# Antibody Fv design against a four-helix bundle protein from Nostocales

Target, whose residues carry no prefix: MSVPSNIAEGYGRVHKAEYVRFLQIALGSLRELDTQLIIAKEVGLANPELFTSVMNEVDEMQKIMVATLQKVQNN

Starting Fv, numbered sequentially along its heavy (H:) and light (L:) chains: VH: EVQLVESGGGLVQPGGSLRLSCAASGFTLFIFFMNWVRQAPGKGLEWVGFIINVLNVSTTEYSTSVKGRFTISRDNSKNTLYLQMNSLRAEDTAVYYCARLGDVLAPAFWGQGTLVTVSS VL: DIQMTQSPSSLSASVGDRVTITCRASSSVGLLHWYQQKPGKAPKLLIYDASSLASGVPSRFSGSGSGTDYTLTISSLQPEDFATYYCQQGDSPLSTFGQGTKLEIK

Structure prediction before any mutation:
């Protein structure tokens, strides 16, 4: 019976699953930040143009996270 | 334009401590995943750790070779990333790079690096 | 951990040659990236996600592969391409690099 092969494969899956969960949590946090920025802008807490650059960056990072998750989860 | 500039490297004795800085410009540091990567002289690249800071919570992970000794942090008001290195060992001798992760979290933007030498 | 093994370790070639470097992962990965590093400089991302060309990278660079076996190809070697090349898997927090392939002028 080849014990080392099965253990090594299982060990790698645990690390990948932990990484996927971490990325999912990070993506959720970015989505929450995006919502907070939208609300802050709409209620006039600051000049809307001051939020534009940061909101674009948050959108960019969300897209990066979605694409990464799709690649890591599907393999 | 995205720029990253590392500093704070130098000569330190085994068991000593050193703090590296990575000054970022052209982007908002706390929005993006940031990495530290190192390269021992004449050797390949080795991942050190990463940080993301969402909703005032910093989440970090480290390679097993440095976990418990190194700490990644940010100062968002200075748009600066830090690597606090404690209990330094000879095998920690390397050029240290900070990097911003790009598409599919590939490290796409790199600083020039800062040399840390751990020697008696 | 996923180990990345590059082949060859070093390679001598002439300007104009077609060069192929391989990277083998110890288990299947969904993300594989390629970097170029010149002496005294930081690494530069060439290829991400196996085959996507990073911004500003010349079209003579290409990447292919999936699962465990990946290839970087330079279709017609230029003087500025003499460097060390690294692959990196992006599927885990233990982002691992291959040991490098040094490409030297013949």
């Amino acid at each position: 019976m080849s014990v080392p092969s099965n253990i090594a494969e299982g060990y790698g899956r645990v690390h990948k699953a932990e990484y996927v969960r971490f990325l999912q949590i990070a993506l959720g946090s970015l989505r929450e930040l995006d919502t907070q920025l939208i609300i802050a802008k709409e209620v006039g807490l600051a000049n809307p143009e001051l939020f534009t650059s940061v909101m674009n960056e948050v959108d960019e990072m969300q897209k990066i996270m979605v694409a990464t998750l799709q690649k890591v989860q599907n393999n | 334009e995205v720029q990253l500039v590392e500093s704070g490297g130098g000569l330190v004795q085994p068991g000593g401590s050193l703090r590296l800085s990575c000054a970022a410009s052209g982007f908002t540091l706390f929005i993006f995943f940031m990495n530290w990567v190192r390269q021992a002289p004449g050797k390949g690249l080795e991942w050190v750790g990463f940080i993301i800071n969402v909703l005032n919570v910093s989440t970090t992970e480290y390679s097993t070779s440095v976990k418990g000794r190194f700490t990644i942090s940010r100062d968002n008001s200075k748009n600066t990333l830090y690597l606090q290195m404690n209990s330094l060992r000879a095998e920690d001798t390397a050029v240290y790079y900070c990097a911003r992760l790009g598409d599919v979290l590939a490290p796409a933007f790199w600083g020039q690096g800062t040399l840390v030498t751990v020697s008696s | 951990d996923i180990q990345m093994t590059q082949s060859p370790s070093s390679l001598s070639a002439s300007v104009g040659d077609r060069v192929t470097i391989t990277c083998r992962a110890s288990s299947s990965v969904g993300l594989l990236h390629w970097y170029q590093q010149k002496p005294g400089k930081a690494p530069k991302l060439l290829i991400y996600d196996a085959s996507s060309l990073a911004s500003g990278v010349p079209s003579r660079f290409s990447g292919s592969g999936s699962g465990t076996d990946y290839t970087l190809t330079i279709s017609s070697l230029q003087p500025e391409d003499f460097a060390t090349y690294y692959c990196q898997q992006g599927d885990s927090p233990l982002s691992t690099f291959g040991q490098g392939t040094k490409l030297e002028i013949k």

All structures and outcomes here were computed, and none was measured in an assay.

## Round 1

H:D103N/H:V104T/H:L105A/L:P93N reduced predicted target engagement relative to the starting design and was dropped. In CDR-H3, H:Leu105 had packed against Ile64, Met65 and Thr68, and H:Val104 against Ala67. Their replacements only grazed that helix, as did H:Asn103. L:Asn93 added hydrogen bonds to His15 and Glu18, but the lost nonpolar packing may have outweighed them.

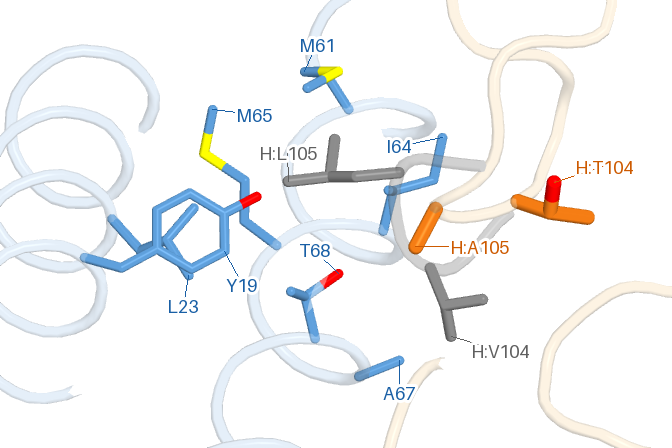
H:L105A and H:V104T near Ile64, Met65, Ala67 and Thr68, with old side chains gray, new ones orange and target residues blue. These views use one predicted model apiece and draw its polar contacts as dashes; the text counts only contacts that most of the models share.

## Round 2

Predicted binding with H:I31W/L:G30L/L:P93F worsened sharply, and the variant could not be placed reliably. H:Ile31 had rested against Glu57 and Val58, L:Gly30 near Lys71 and Asn75, and L:Pro93 against Tyr19. All three replacements were larger, so crowding was plausible, though no single edit could be blamed.

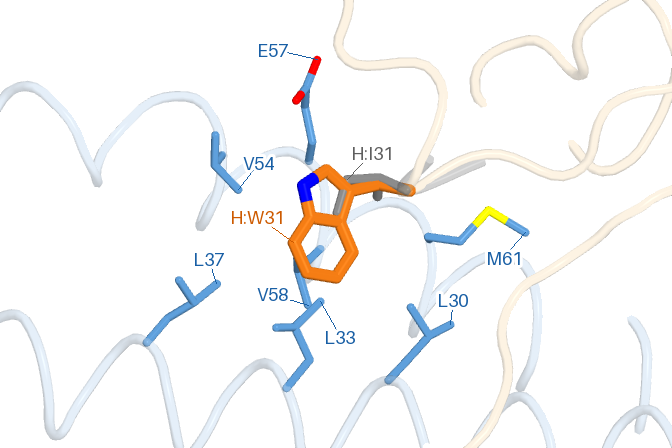
H:I31W overlaid on the earlier pose, near Val54, Glu57, Val58 and Met61.

## Round 3

The H:T28K variant was dropped, with weaker predicted binding. In CDR-H1, H:Thr28 had made both a backbone and a side-chain hydrogen bond to Glu57. Lysine kept only the backbone bond and lay against Val54, forming no salt bridge. A short hydroxyl side chain apparently suited this carboxylate better than a long, positive one.

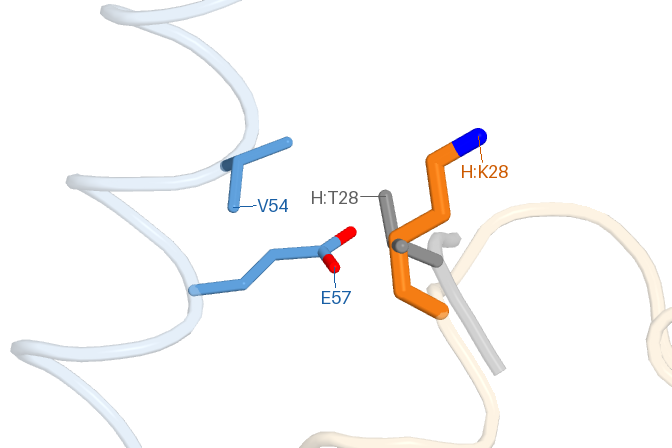
H:T28K beside Val54 and Glu57.

## Round 4

L:S92K greatly reduced modelled engagement and left no dependable pose. The CDR-L3 serine had only brushed Tyr19. Lysine's length, or its charge near Lys16, may have been the problem, but that faint contact did not explain so large a loss.

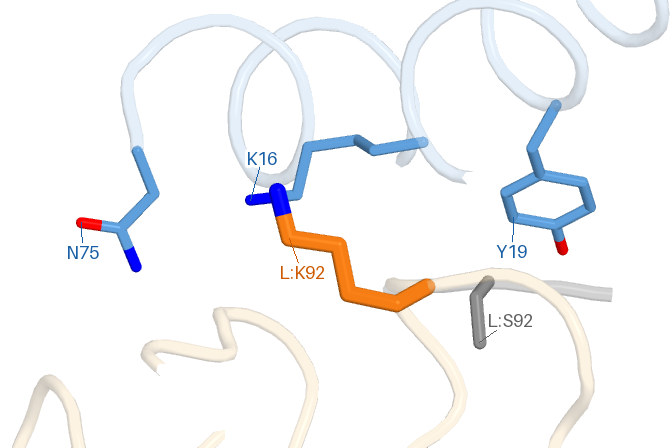
L:S92K superimposed on the earlier pose, with Lys16, Tyr19 and Asn75.

## Round 5

Predicted binding with L:S28T held. Both side chains skimmed Lys16 and Asn75 from CDR-L1, so the extra methyl group seemed to have little to pack against. The starting design remained the running best.

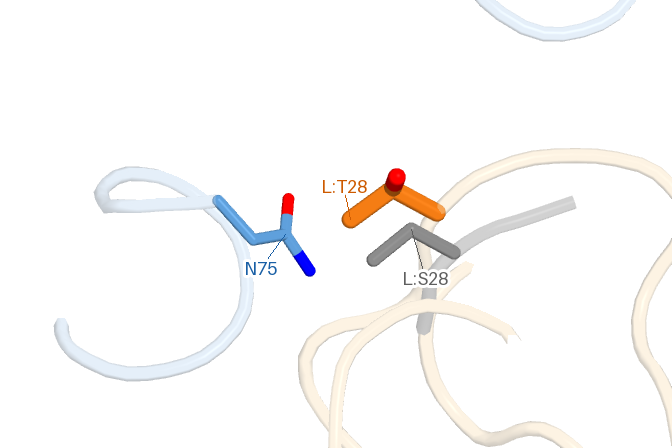
L:S28T next to Asn75.

## Round 6

The H:V57F variant was a keeper, predicted to bind better. The CDR-H2 valine had made no consistent contact, whereas phenylalanine reached Phe22, Ile25 and Ala26. Covering this nonpolar helix face probably helped, and a hydrogen bond also appeared between L:Asp91 and Asn75. This became the running best.

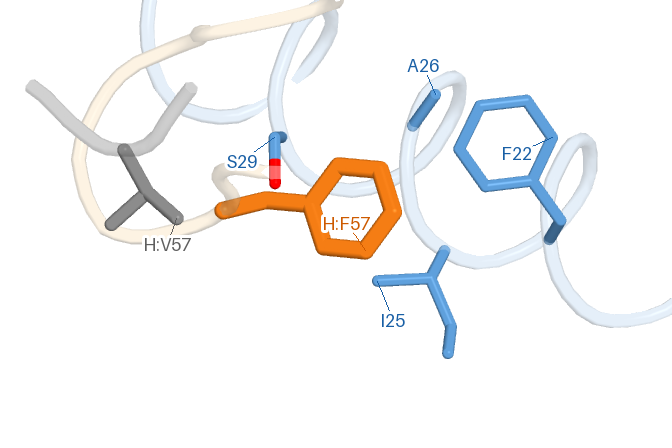
H:V57F with Phe22, Ile25, Ala26 and Ser29.

## Round 7

H:L101V/H:V104Y/L:P93L improved predicted engagement over the running best, and all three edits were carried forward. H:Val101 packed against Met61, where leucine had found no lasting contact. H:Tyr104 extended valine's contact with Ala67 to Thr68 and Lys71, and L:Leu93 added Glu18 and Phe22 to proline's contact with Tyr19. Broader packing on both helices likely contributed, although the edits' shares could not be separated.

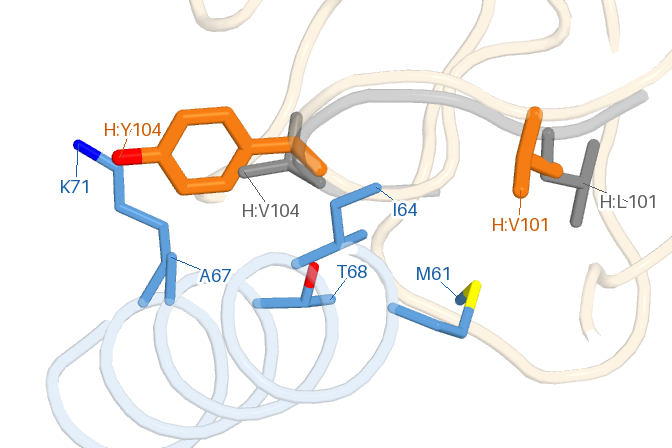
H:V104Y and H:L101V with Met61, Ile64, Ala67, Thr68 and Lys71.

## Round 8

Computed binding with H:F57L/H:D103L/H:Y104F/L:G30S was about unchanged, so none of the edits was kept. H:Leu57 retained only Ala26, while L:Ser30 gained packing on Lys71 and Asn75 and a hydrogen bond to the latter. These changes may have cancelled out. H:Leu103 stayed marginal to Ile64, and H:Phe104 kept all of tyrosine's partners, suggesting that the ring mattered more than the hydroxyl.

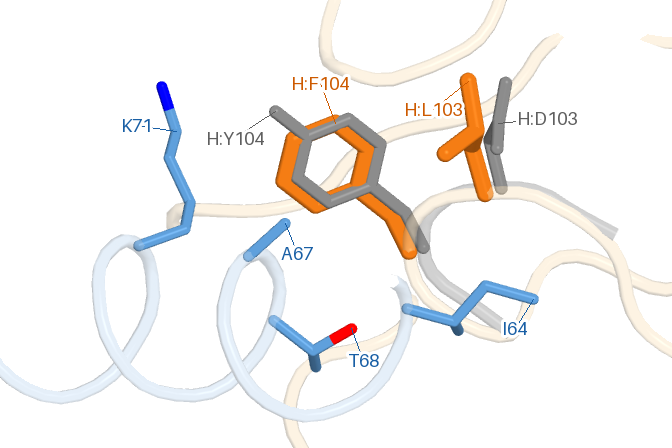
H:Y104F and H:D103L along Ile64, Ala67, Thr68 and Lys71.

## Round 9

The H:F57Y variant brought no predicted gain or loss, and phenylalanine stayed. Tyrosine did not sustain the packing on Phe22, Ile25 and Ala26. The contacts therefore did not explain the tie, and they cautioned against crediting round 6 to that packing alone.

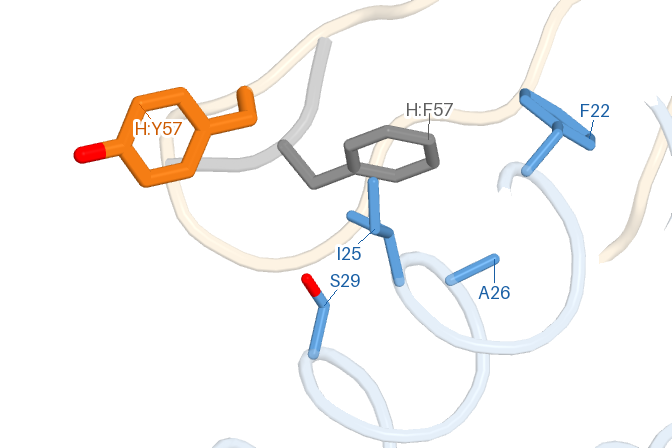
H:F57Y near Phe22, Ile25, Ala26 and Ser29.

## Round 10

H:L105M left predicted engagement comparable to the running best and was not adopted. Methionine preserved the packing on Ile64 and Thr68 but lost Met65, while L:Ser28 and L:Asp91 picked up contacts with Lys16. A flexible nonpolar side chain of similar size seemed an adequate substitute for leucine.

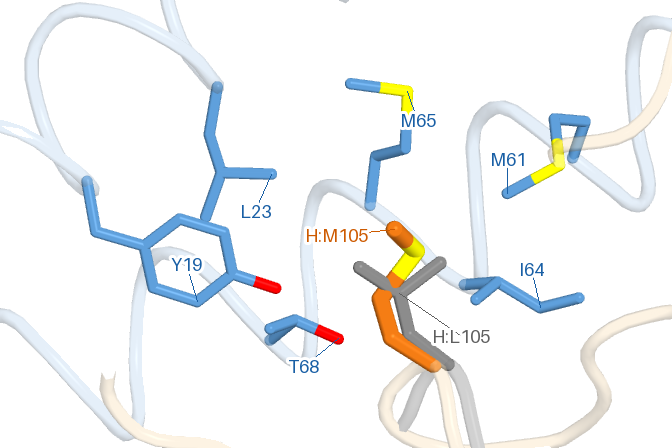
H:L105M among Tyr19, Ile64, Met65 and Thr68.

## Round 11

Predicted binding with H:I52L/H:G102T/L:G30R fell steeply, and the model found no convincing placement. H:Ile52 had packed against Phe22, while H:Gly102 had sat near Ile64 and L:Gly30 near Lys71 and Asn75. Replacing glycines can strain loops, and arginine added bulk and positive charge near Lys71, but the cause remained unresolved.

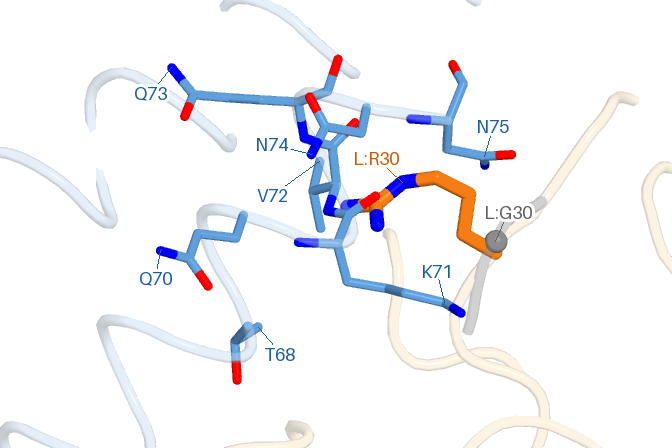
L:G30R mapped onto the earlier pose, near Lys71, Val72 and Asn75.

## Round 12

The L:L94R variant was predicted to bind about equally well and was set aside. Leucine had no persistent contact in the running best, and arginine only brushed His15. This CDR-L3 position probably lay too far toward the rim for its charge to matter.

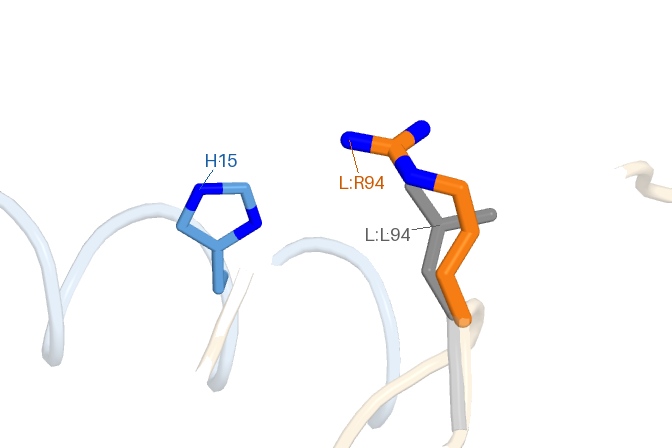
L:L94R beside His15.

## Round 13

H:T28S/H:F33V/H:I52F/L:G90T raised predicted engagement and became the running best. H:Ile52 had touched only Phe22, but H:Phe52 also reached Ala26, Leu30 and Met65, bridging both helices. Meanwhile, H:Val33 gave up phenylalanine's packing on Phe22, Met61 and Met65, plausibly making room for the new ring.

H:Ser28 preserved both hydrogen bonds to Glu57, L:Thr90 gained a backbone hydrogen bond with Tyr19, and H:Leu105 exchanged Met65 for Tyr19. The gain belonged to the four edits as a set.

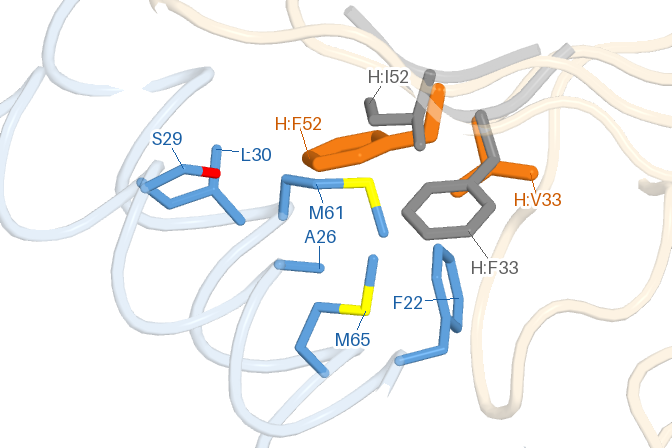
H:I52F and H:F33V with Phe22, Ala26, Leu30, Met61 and Met65.

## Round 14

Modelled binding with H:F30Y/H:F57I/H:D103F/L:G30A held, leaving the running best in place. H:Ile57 kept Ile25 and traded Phe22 and Ala26 for Ser29. H:Phe103 gained packing on Lys63, Ile64 and Ala67, and L:Ala30 on Asn75, while H:Tyr30 stayed peripheral to Leu33. The added contacts may have offset the lost ones, or simply counted for little.

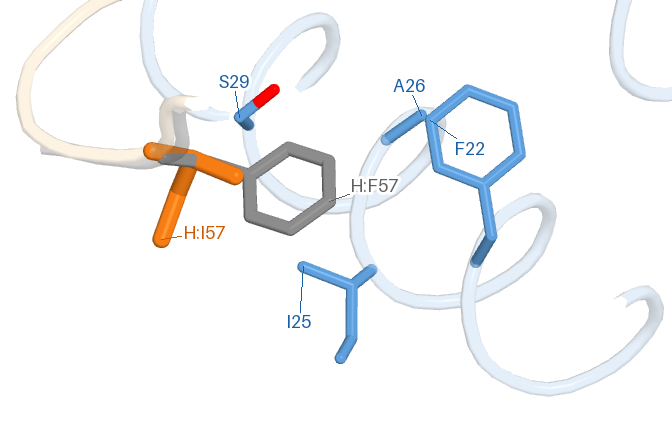
H:F57I with Phe22, Ile25, Ala26 and Ser29.

## Round 15

The H:L55V/H:Y104K/L:L93I variant was dropped, with far weaker predicted binding and no trustworthy pose. It altered three packing sites at once: H:Leu55 on Glu32, Leu33 and Gln36, H:Tyr104 on Ala67, Thr68 and Lys71, and L:Leu93 on Glu18, Tyr19 and Phe22. Valine's shorter reach, lysine's charge near Lys71 or isoleucine's different branching could each have contributed.

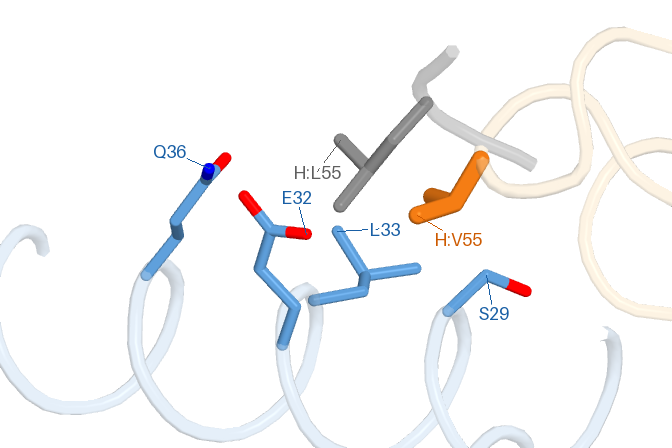
H:L55V overlaid on the earlier pose, with Ser29, Glu32, Leu33 and Gln36.

## Round 16

H:T59D gave predicted engagement comparable to the running best and was not kept. Aspartate lay against Phe22 as threonine had, suggesting that this CDR-H2 position was exposed enough to tolerate a charge.

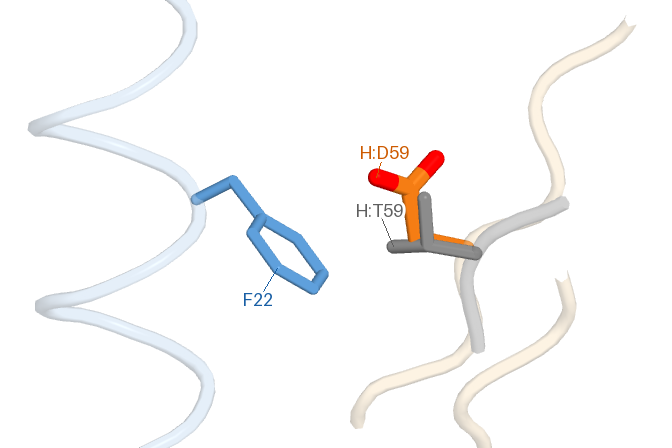
H:T59D beside Phe22.

## The final design

The best design overall came from round 13 and carried H:T28S/H:F33V/H:I52F/H:V57F/H:L101V/H:V104Y/L:G90T/L:P93L. It was predicted to bind far better than the starting design, with a confidently modelled interface.

Final sequence: VH: EVQLVESGGGLVQPGGSLRLSCAASGFSLFIFVMNWVRQAPGKGLEWVGFIFNVLNFSTTEYSTSVKGRFTISRDNSKNTLYLQMNSLRAEDTAVYYCARVGDYLAPAFWGQGTLVTVSS VL: DIQMTQSPSSLSASVGDRVTITCRASSSVGLLHWYQQKPGKAPKLLIYDASSLASGVPSRFSGSGSGTDYTLTISSLQPEDFATYYCQQTDSLLSTFGQGTKLEIK

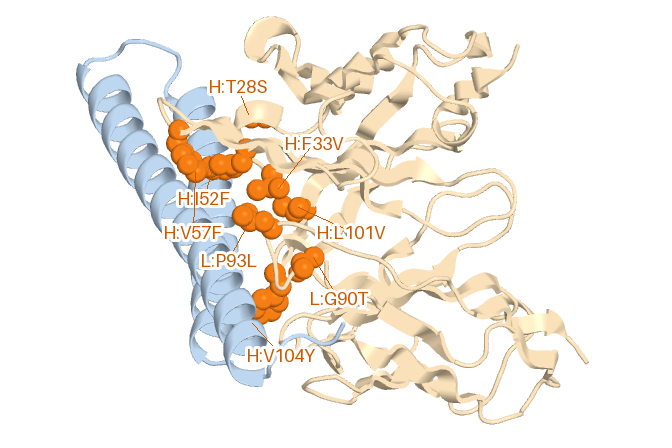
The final complex, with the target pale blue, the binder pale orange and side chains that differ from the start as orange spheres.

## What this target wants

The predictions favored nonpolar coverage of two helices. On one, H:Phe50, H:Phe52, H:Phe57 and L:Leu93 surrounded Phe22, while H:Val54 and H:Leu55 covered the stretch from Ser29 to Gln36. On the other, H:Ile31, H:Phe32 and H:Val101 covered Val58 and Met61, an aromatic ring at H:104 lay along Ala67, Thr68 and Lys71, and leucine or methionine at H:105 met Ile64. The ring at H:52 spanned both helices, paired with a small residue at H:33.

Polar contacts flanked this core. The predictions favored serine or threonine at H:28 for Glu57, and the final model retained salt bridges from H:Arg100 to Glu60 and from L:Asp49 to Lys71, plus the backbone hydrogen bond between L:Thr90 and Tyr19.

The clearest edits to avoid were lysine at H:28 and at L:92. Large residues at L:30, and trimming or charging the packing residues at H:55, H:104 and H:105, were also disfavored, though only in combination with other edits. Extra contacts at the rim gave no reliable predicted gain.